Side-chain swaps in a nanobody modelled against a putative gamma-glutamylcyclotransferase

Target, a putative bacterial gamma-glutamylcyclotransferase (possibly one domain of it): MNKLFVYGTLVPGRANEHWLKNIGGTFTPATLYGVLIADGWGAAQGYPAILPCEPDSGVGEAVAGVVFASDELPAHWRALDDFEGEGYERIKVRVRLDDGTLDEAWVYALRVDDERRAKLLAGELD

Starting nanobody (VHH), 114 residues: QVQLVETGGGLVQPGGSLRLSCTASGFTLSDIFTTWYRQAPGKQRELVAVIESGSGKTNYTDSVRGRFTISRDNTKNMVYLQMNSLKPEDTAVYYCNVLGSNSWGQGTQVTVSS

In silico complex, binder last:
């Protein structure tokens, strides 16, 4: 699957847009539902980490971003993984595209164990 | 910290029209994709319309396509949502935002009722 959902500074018009533009591909506006967490290096850079939720589940906030699609992504996953760092994991999610249809994409989500994930989703961590 | 202000909501009858306005402080709206979202009572916020940076290319969710038009006035640093042929199911709080932002303004209430 050669699709990556991005938000924050990697999107077109933000500070790190050149990473994906240099790979080459298409950007489609989309919504990922999830809980945004201030814990992580990305929060200091203006885009907090996400714990994704399912669309239409009633859980999570709308996060506006883009699906980046490119057949060149396989050559770049390692560099992208290194850029995001060990605090993040690349997982599959469902996103709602700008025409209202669902699609699958990779996203870099906050890497947490199950216990910490449960506490963050419940709002119990400071 | 992005601050976006939505105006232009109100009460209208089915078939009526409203124009929503979005202003931003702290950045230029033509430099980033600008979106309109809406949230009906008991529902999550959903994307309604988007206008791309630079080119001004637009897209819409199916339920509003042909009835709503997003546009941008670069001289005023404003984005608009023209809503025509309004239906009761369009009743919601409408929010503008920029792509990648997790900060939401107060929104502007649109109520379509006879």
């Amino acid at each position: 699957m050669n699709k990556l959902f991005v938000y924050g500074t990697l999107v077109p018009g933000r500070a790190n847009e050149h990473w994906l533009k240099n790979i080459g591909g298409t950007f489609t506006p989309a919504t990922l539902y999830g809980v945004l967490i201030a814990d992580g290096w990305g929060a200091a850079q203006g885009y907090p980490a996400i714990l994704p939720c399912e669309p239409d589940s009633g859980v999570g906030e709308a996060v506006a971003g883009v699906v980046f699609a490119s057949d060149e992504l396989p050559a770049h996953w390692r560099a992208l993984d290194d850029f995001e760092g060990e605090g993040y994991e690349r997982i599959k999610v469902r996103v709602r595209l700008d025409d209202g249809t669902l699609d699958e994409a990779w996203v870099y989500a906050l890497r947490v164990d199950d216990e910490r994930r449960a506490k963050l989703l419940a709002g119990e961590l400071d | 910290q992005v601050q976006l202000v939505e105006t232009g909501g109100g009460l209208v009858q089915p078939g009526g029209s409203l124009r929503l306005s979005c202003t931003a402080s702290g950045f230029t709206l033509s430099d980033i994709f600008t979106t309109w979202y809406r949230q009906a009572p008991g529902k999550q916020r959903e994307l309604v319309a988007v206008i791309e940076s630079g080119s001004g290319k637009t897209n819409y969710t199916d339920s509003v396509r042909g009835r709503f038009t997003i546009s941008r006035d670069n001289t005023k640093n404003m984005v608009y949502l023209q809503m025509n042929s309004l239906k009761p199911e369009d009743t919601a709080v409408y929010y503008c935002n920029v792509l990648g932002s997790n900060s939401w303004g107060q929104g502007t209430q649109v109520t379509v009722s006879s």

The site comprised target strand residues, including P29, T31, Y33 and A64 to V66, and loops carrying P12, R14, P48 and D98. The binder's framework met target T31, Y33 and G58 to G60. Its CDR1 lay against target P12, R14 and P29, its CDR2 against P29 and D98, and its CDR3 along A64 to V66 and beside L36 and P48.

All structures and binding changes were predicted by computation, and none was confirmed by measurement. Numbering is sequential along each chain, not by an antibody scheme. Every swap was in the binder, and each step was compared with the parent, the best design up to then.

Step 1. With D31Y in CDR1 and N59E in CDR2, the binder was predicted to grip the target far worse, and no reliable pose emerged. Binder D31 had only grazed target G13, whereas N59 had packed against target D98 and hydrogen-bonded to it. Glutamate may have been repelled by that aspartate, but the two swaps could not be separated. The parent was kept.

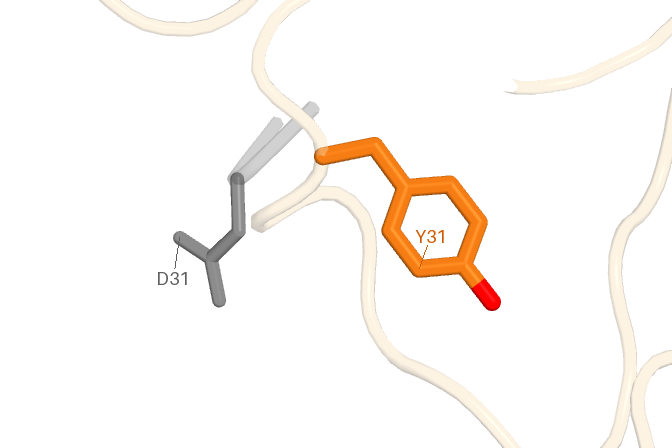
D31Y laid onto the parent's pose, with no target residue near enough to draw; close-ups show old side chains in gray, new ones in orange and target residues in blue. The close-ups each come from a single predicted structure, whose polar contacts are dashed; a bond that most other predictions lack is treated as absent in the text.

Step 2. Predicted binding, given L99M in CDR3, rose sharply. Leucine had rested on target A64, G65 and V66; methionine kept the first two and exchanged V66 for P29. Its unbranched, flexible chain probably fitted this nonpolar strand surface more closely. L99M was carried forward.

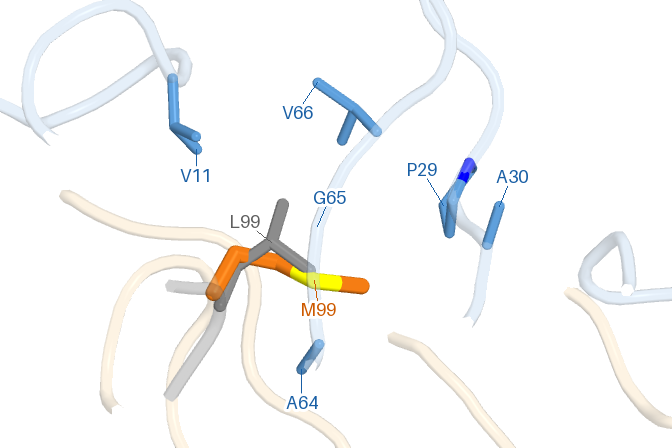
L99M with target V11, P29, A30 and A64 to V66.

Step 3. Together, M99W and S101E in CDR3 made the modelled binder stick far less tightly, leaving no dependable pose. Binder M99 had covered target P29, A64 and G65, while S101 had only brushed target R14. Glutamate could in principle pair with that arginine, and tryptophan may have been too bulky for the strand surface, but neither effect was isolated. Both swaps were dropped.

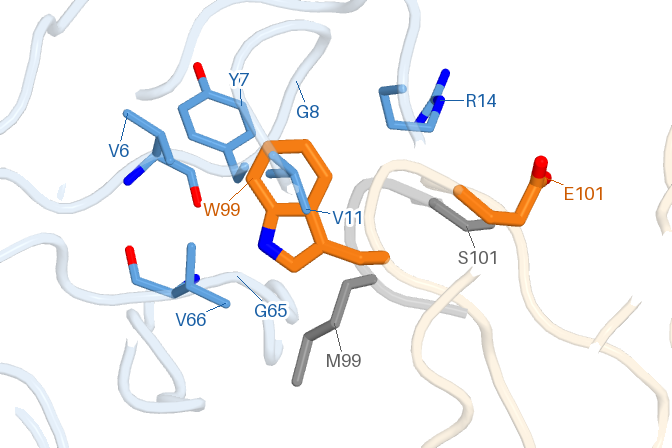
M99W and S101E laid onto the parent's pose, near target Y7, V11, R14, G65 and V66.

Step 4. For N102L in CDR3, the predicted binding outlook was about neutral. Asparagine had packed against target L36 and P48, and leucine lay against Y7 and P48. Binder F33 gained target F27, but binder I32 lost target R14, binder Y37 lost target A62, and binder T61 lost its backbone hydrogen bond with target D98. The gains and losses may have cancelled, and the parent stayed.

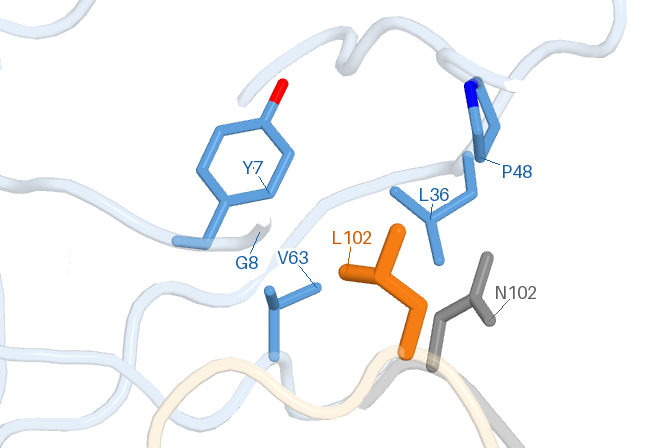
N102L with target Y7, G8, L36, P48 and V63.

Step 5. The N102D mutant showed greatly diminished binding in the prediction and had no credible pose. Aspartate is nearly the size of asparagine, but would bring a negative charge up to target L36 and P48. Since neutral asparagine and leucine were both tolerated, the cost of shielding that charge from water was a likely cause. The swap was discarded.

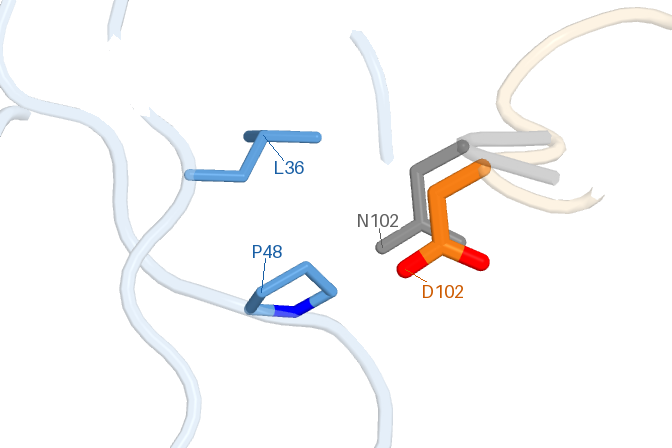
N102D laid onto the parent's pose, beside target L36 and P48.

Step 6. With D31N, the binder was expected to grip the target far worse, and it could not be placed with confidence. The swap removed a charge from CDR1 with little change in size. Binder D31 had scarcely reached target G13, so the contacts did not explain the loss. Aspartate was retained.

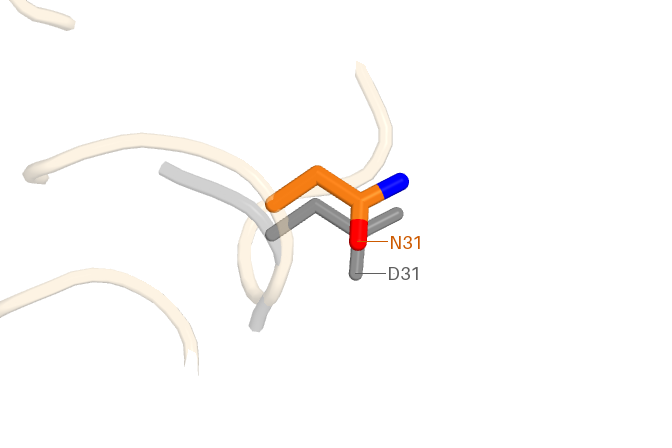
D31N, with no target residue close enough to be drawn.

Step 7. Computed binding, given M99Q, dropped steeply, and the pose became uncertain. Glutamine resembles methionine in length and flexibility but ends in a polar amide. Target P29, A64 and G65 offer no side-chain partners for such a group, which suggested that the position needed nonpolar character as well as reach. The parent stood.

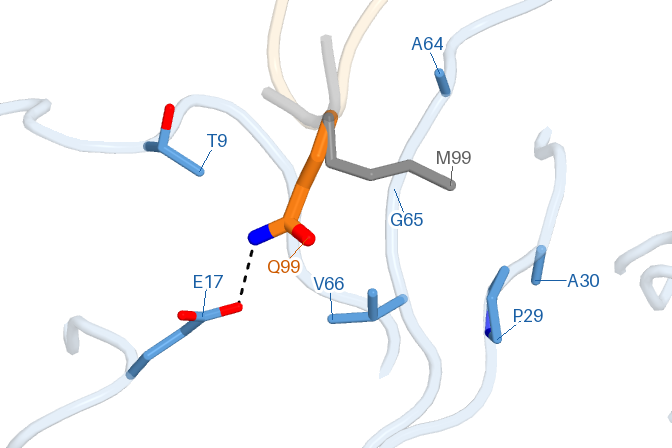
M99Q with target T9, E17, P29, A30 and A64 to V66.

Step 8. On its own, D31Y made the binder stick far less tightly in the model, again without a reliable pose. This swap could therefore have accounted for the result of step 1. With asparagine and tyrosine both disfavored, the aspartate may have mattered through its charge or the shape of CDR1; its faint contact with target G13 gave no explanation. D31 stayed.

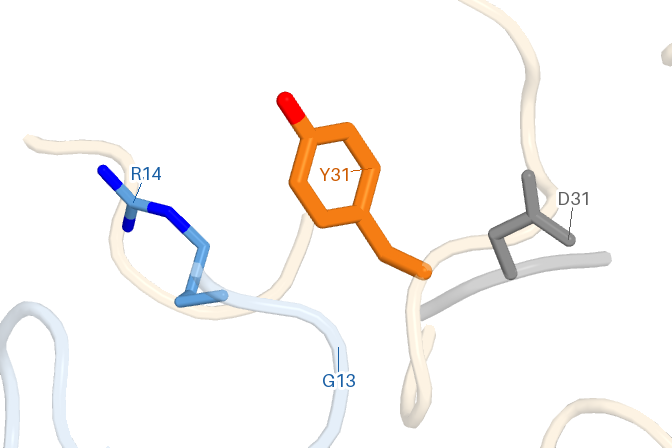
D31Y laid onto the parent's pose, near target G13 and R14.

Step 9. For G100Y in CDR3, the computed outlook was strongly negative, with no trustworthy pose. Binder G100 had formed a backbone-to-backbone hydrogen bond with target A64. Glycine permits close approach and unusual backbone angles, and an aromatic side chain could have hindered either. The swap was not adopted.

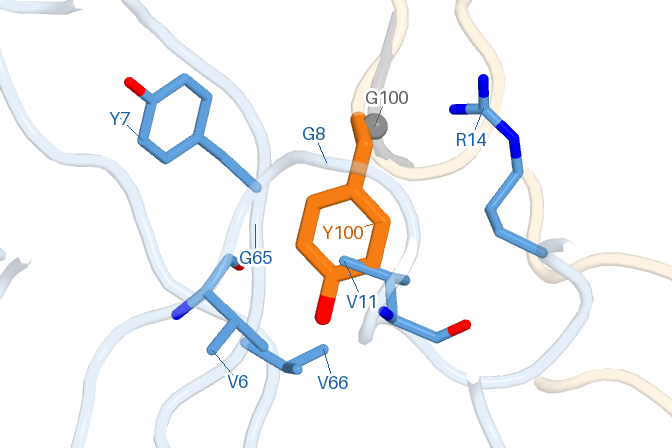
G100Y laid onto the parent's pose, among target V6 to G8, V11, R14, G65 and V66.

Step 10. In the S101T mutant, predicted binding was enhanced. Threonine, like serine, only skimmed target R14, and binder W104 lost its packing against target A62, so the contacts did not account for the gain. The branched side chain may have steadied CDR3 while keeping a hydroxyl group. This design, carrying L99M and S101T, became the parent.

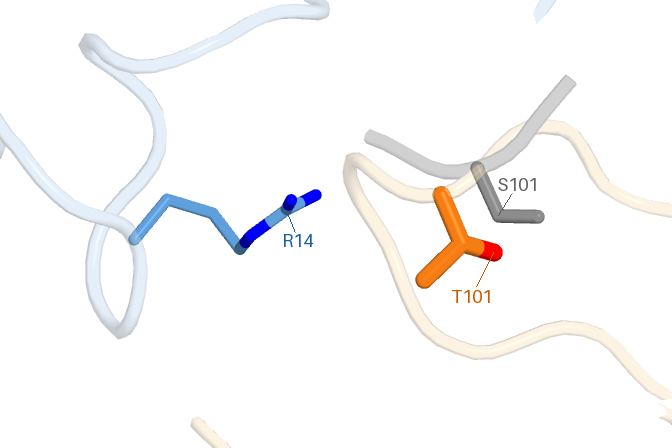
S101T beside target R14.

Step 11. With M99Y, the modelled grip on the target was far worse, and the binder shifted its pose. Tyrosine lay against target G65 and V66, giving up methionine's contacts with P29 and A64. The rigid ring apparently could not settle where the flexible chain had. Methionine was kept.

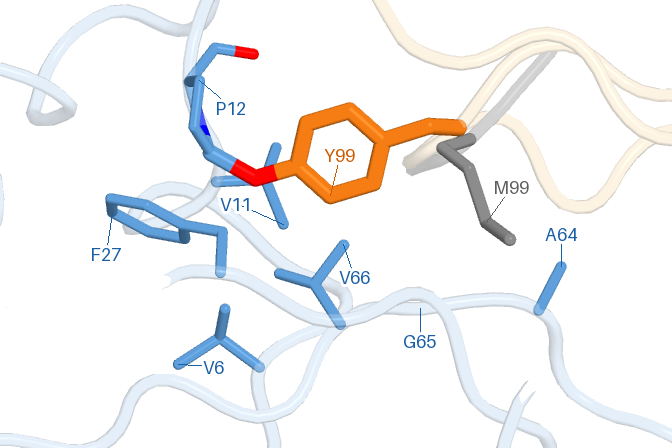
M99Y with target V6, V11, P12, F27 and A64 to V66.

Step 12. Predicted binding, given M99F, fell heavily. Phenylalanine also exchanged target P29 and A64 for V66 while keeping G65. Binder F33 gained target F27, but binder G100 lost the backbone hydrogen bond that, in this parent, it made to target R14. Phenylalanine lacks tyrosine's hydroxyl, so ring shape was the likelier problem in both. The parent was unchanged.

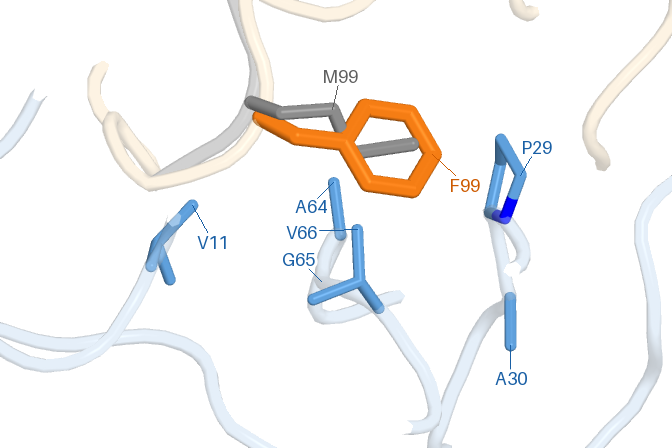
M99F with target V11, P29, A30 and A64 to V66.

Step 13. The G100R swap was predicted to make the binder stick far less tightly, and no convincing pose remained. The glycine backbone had been hydrogen-bonded to target R14. Arginine could have brought like charges together, although the earlier loss with neutral tyrosine pointed more towards crowding or backbone strain. The swap was set aside.

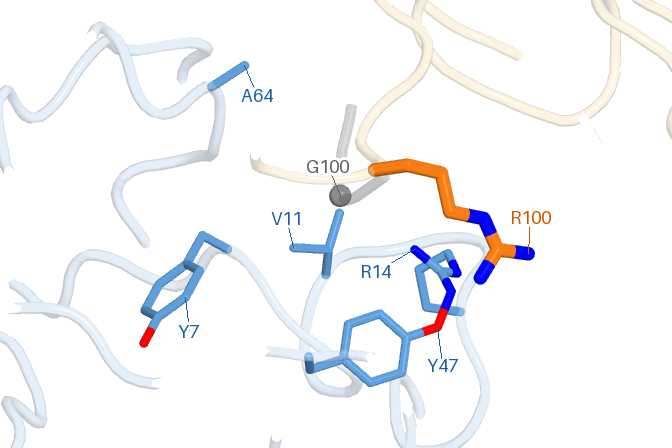
G100R laid onto the parent's pose, near target Y7, V11, R14, Y47 and A64.

Step 14. For F27W in CDR1 with N102M in CDR3, the predicted outlook was positive. Binder F27 had grazed target R14, and tryptophan made no persistent target contact. In this parent, binder N102 had only lightly met target Y7, L36, V63 and A64, whereas methionine packed against Y7, L36, Y47 and P48. Binder F33 also gained target F27. A flexible nonpolar chain plausibly suited these aromatic and aliphatic neighbors, but neither swap was tested alone, so the gain belonged to the pair. Both were carried forward.

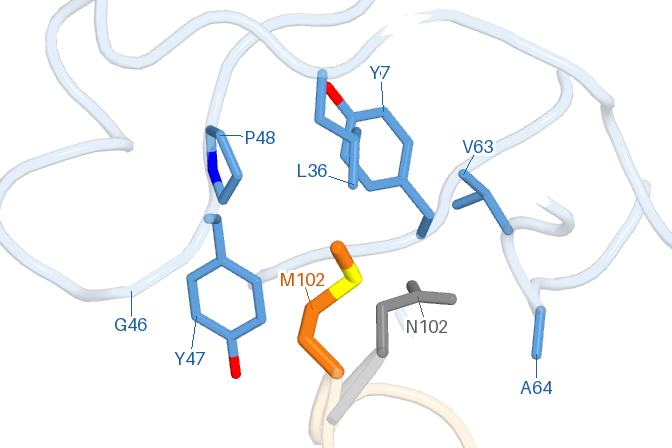
N102M with target Y7, L36, G46 to P48, V63 and A64.

Step 15. The G100N mutant had much diminished computed binding and no secure pose. In the new parent, the backbone of binder G100 was hydrogen-bonded to target Y47. Asparagine is modest in size and often adopts glycine-like backbone angles, so the loss suggested little room for a side chain. Glycine was retained.

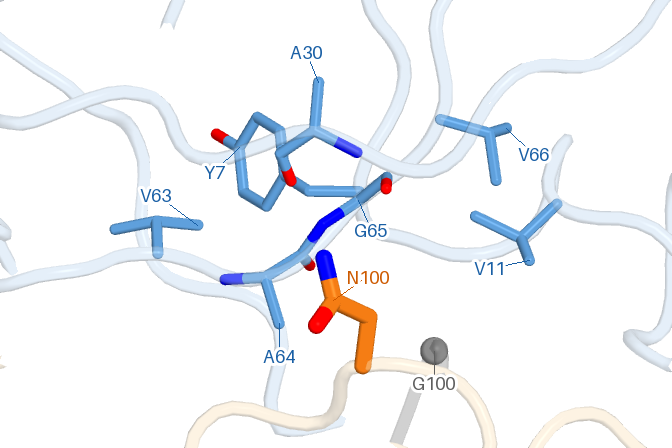
G100N laid onto the parent's pose, near target Y7, V11, A30 and V63 to V66.

Step 16. With G100Y, now on the current parent, the predicted grip was far worse, and the pose was unresolved. The glycine's backbone partner had changed from target A64 to Y47 since step 9, yet the result was the same. The restriction thus seemed independent of any one hydrogen bond. The parent stayed.

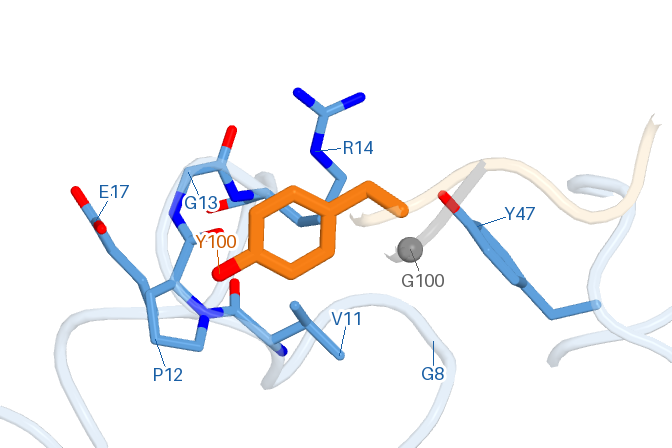
G100Y laid onto the parent's pose, near target G8, V11 to R14, E17 and Y47.

Step 17. Modelled binding, given N59V, dropped sharply, with no reliable placement on the target. Binder N59 had both packed against target D98 and hydrogen-bonded to it. Valine's side chain cannot donate that bond and would probably have left the carboxylate facing a nonpolar group. The swap was dropped.

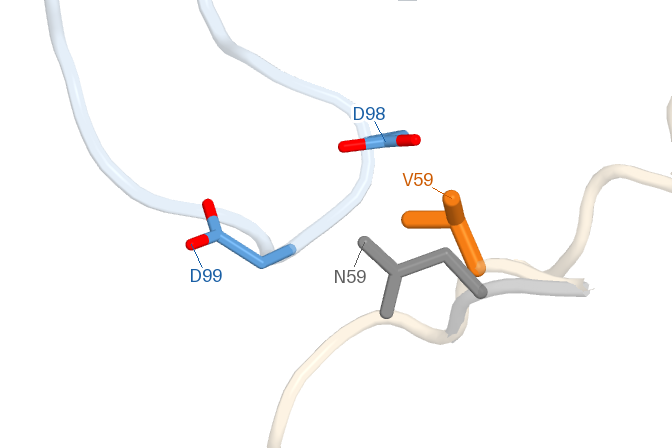
N59V laid onto the parent's pose, beside target D98 and D99.

Step 18. Combined, V50I and N59Q in CDR2 were predicted to make the binder stick far less tightly, and no dependable pose was found. Binder V50 had rested on target P29 and D98, and N59 had bonded to D98. Each swap added one carbon while preserving the chemistry, suggesting a close fit, though their effects could not be told apart. Neither was kept.

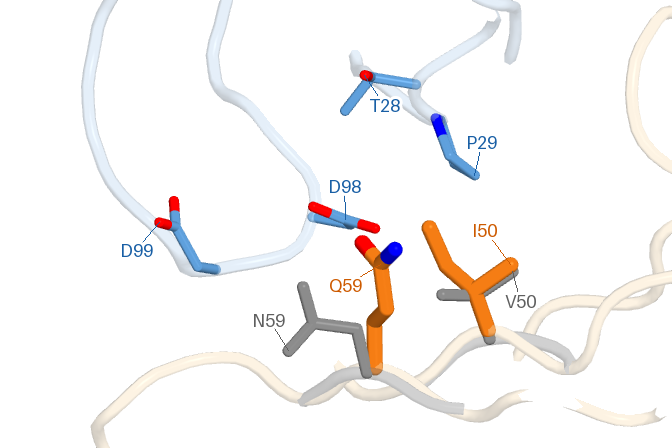
N59Q and V50I laid onto the parent's pose, near target T28, P29, D98 and D99.

Step 19. For V50L with G100W, the computed outlook was strongly negative, and the pose was undetermined. Leucine lengthened the side chain facing target P29 and D98, while tryptophan replaced the glycine whose backbone had bonded to target Y47. The other swaps at binder position 100 made tryptophan a plausible cause, but leucine's own effect remained unknown. The parent was retained.

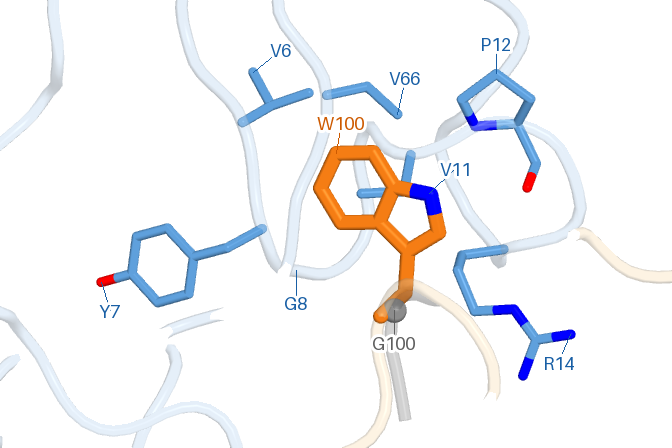
G100W laid onto the parent's pose, among target V6 to G8, V11, P12, R14 and V66.

The best design overall came from step 14 and carried F27W, L99M, S101T and N102M. It had a confidently modelled interface and was predicted to bind far better than the starting nanobody.

Final sequence: QVQLVETGGGLVQPGGSLRLSCTASGWTLSDIFTTWYRQAPGKQRELVAVIESGSGKTNYTDSVRGRFTISRDNTKNMVYLQMNSLKPEDTAVYYCNVMGTMSWGQGTQVTVSS

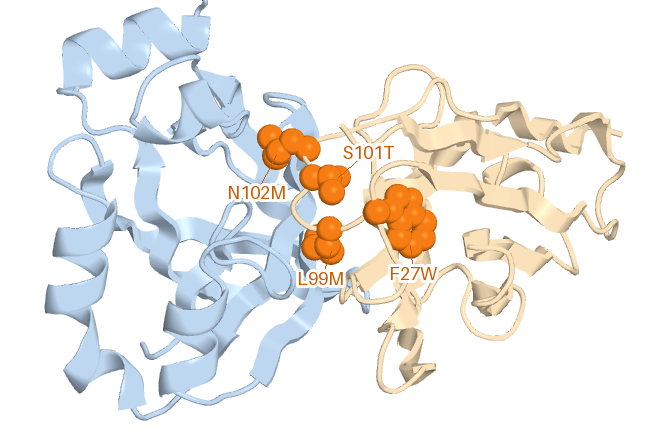
The whole final complex, with the target in pale blue, the binder in pale orange and side chains differing from the start as orange spheres.

In the final model, binder Y37 hydrogen-bonded to target T31 and packed against T31 and A64. Binder Q44 bonded to the backbone of target V59 and G60, the binder R45 backbone to target Y33, and binder L47 rested on target D98. In CDR1, binder I32 met target P12, and binder F33 covered target F27, P29 and V66. None of these positions was varied.

Among the varied binder positions, the predictions favored flexible, nonpolar methionine at 99, over target P29, A64 and G65, and disfavored aromatic rings or glutamine there. They favored glycine at 100 over every replacement tried, and threonine over serine at 101. Position 102 suited an uncharged side chain, with methionine against target Y7, L36, Y47 and P48 favored in combination with W27; aspartate was best avoided. Facing target D98, the predictions favored keeping the hydrogen-bonding N59 and the compact V50, although the latter was changed only in pairs. They also favored keeping binder D31, despite its minimal contact with the target.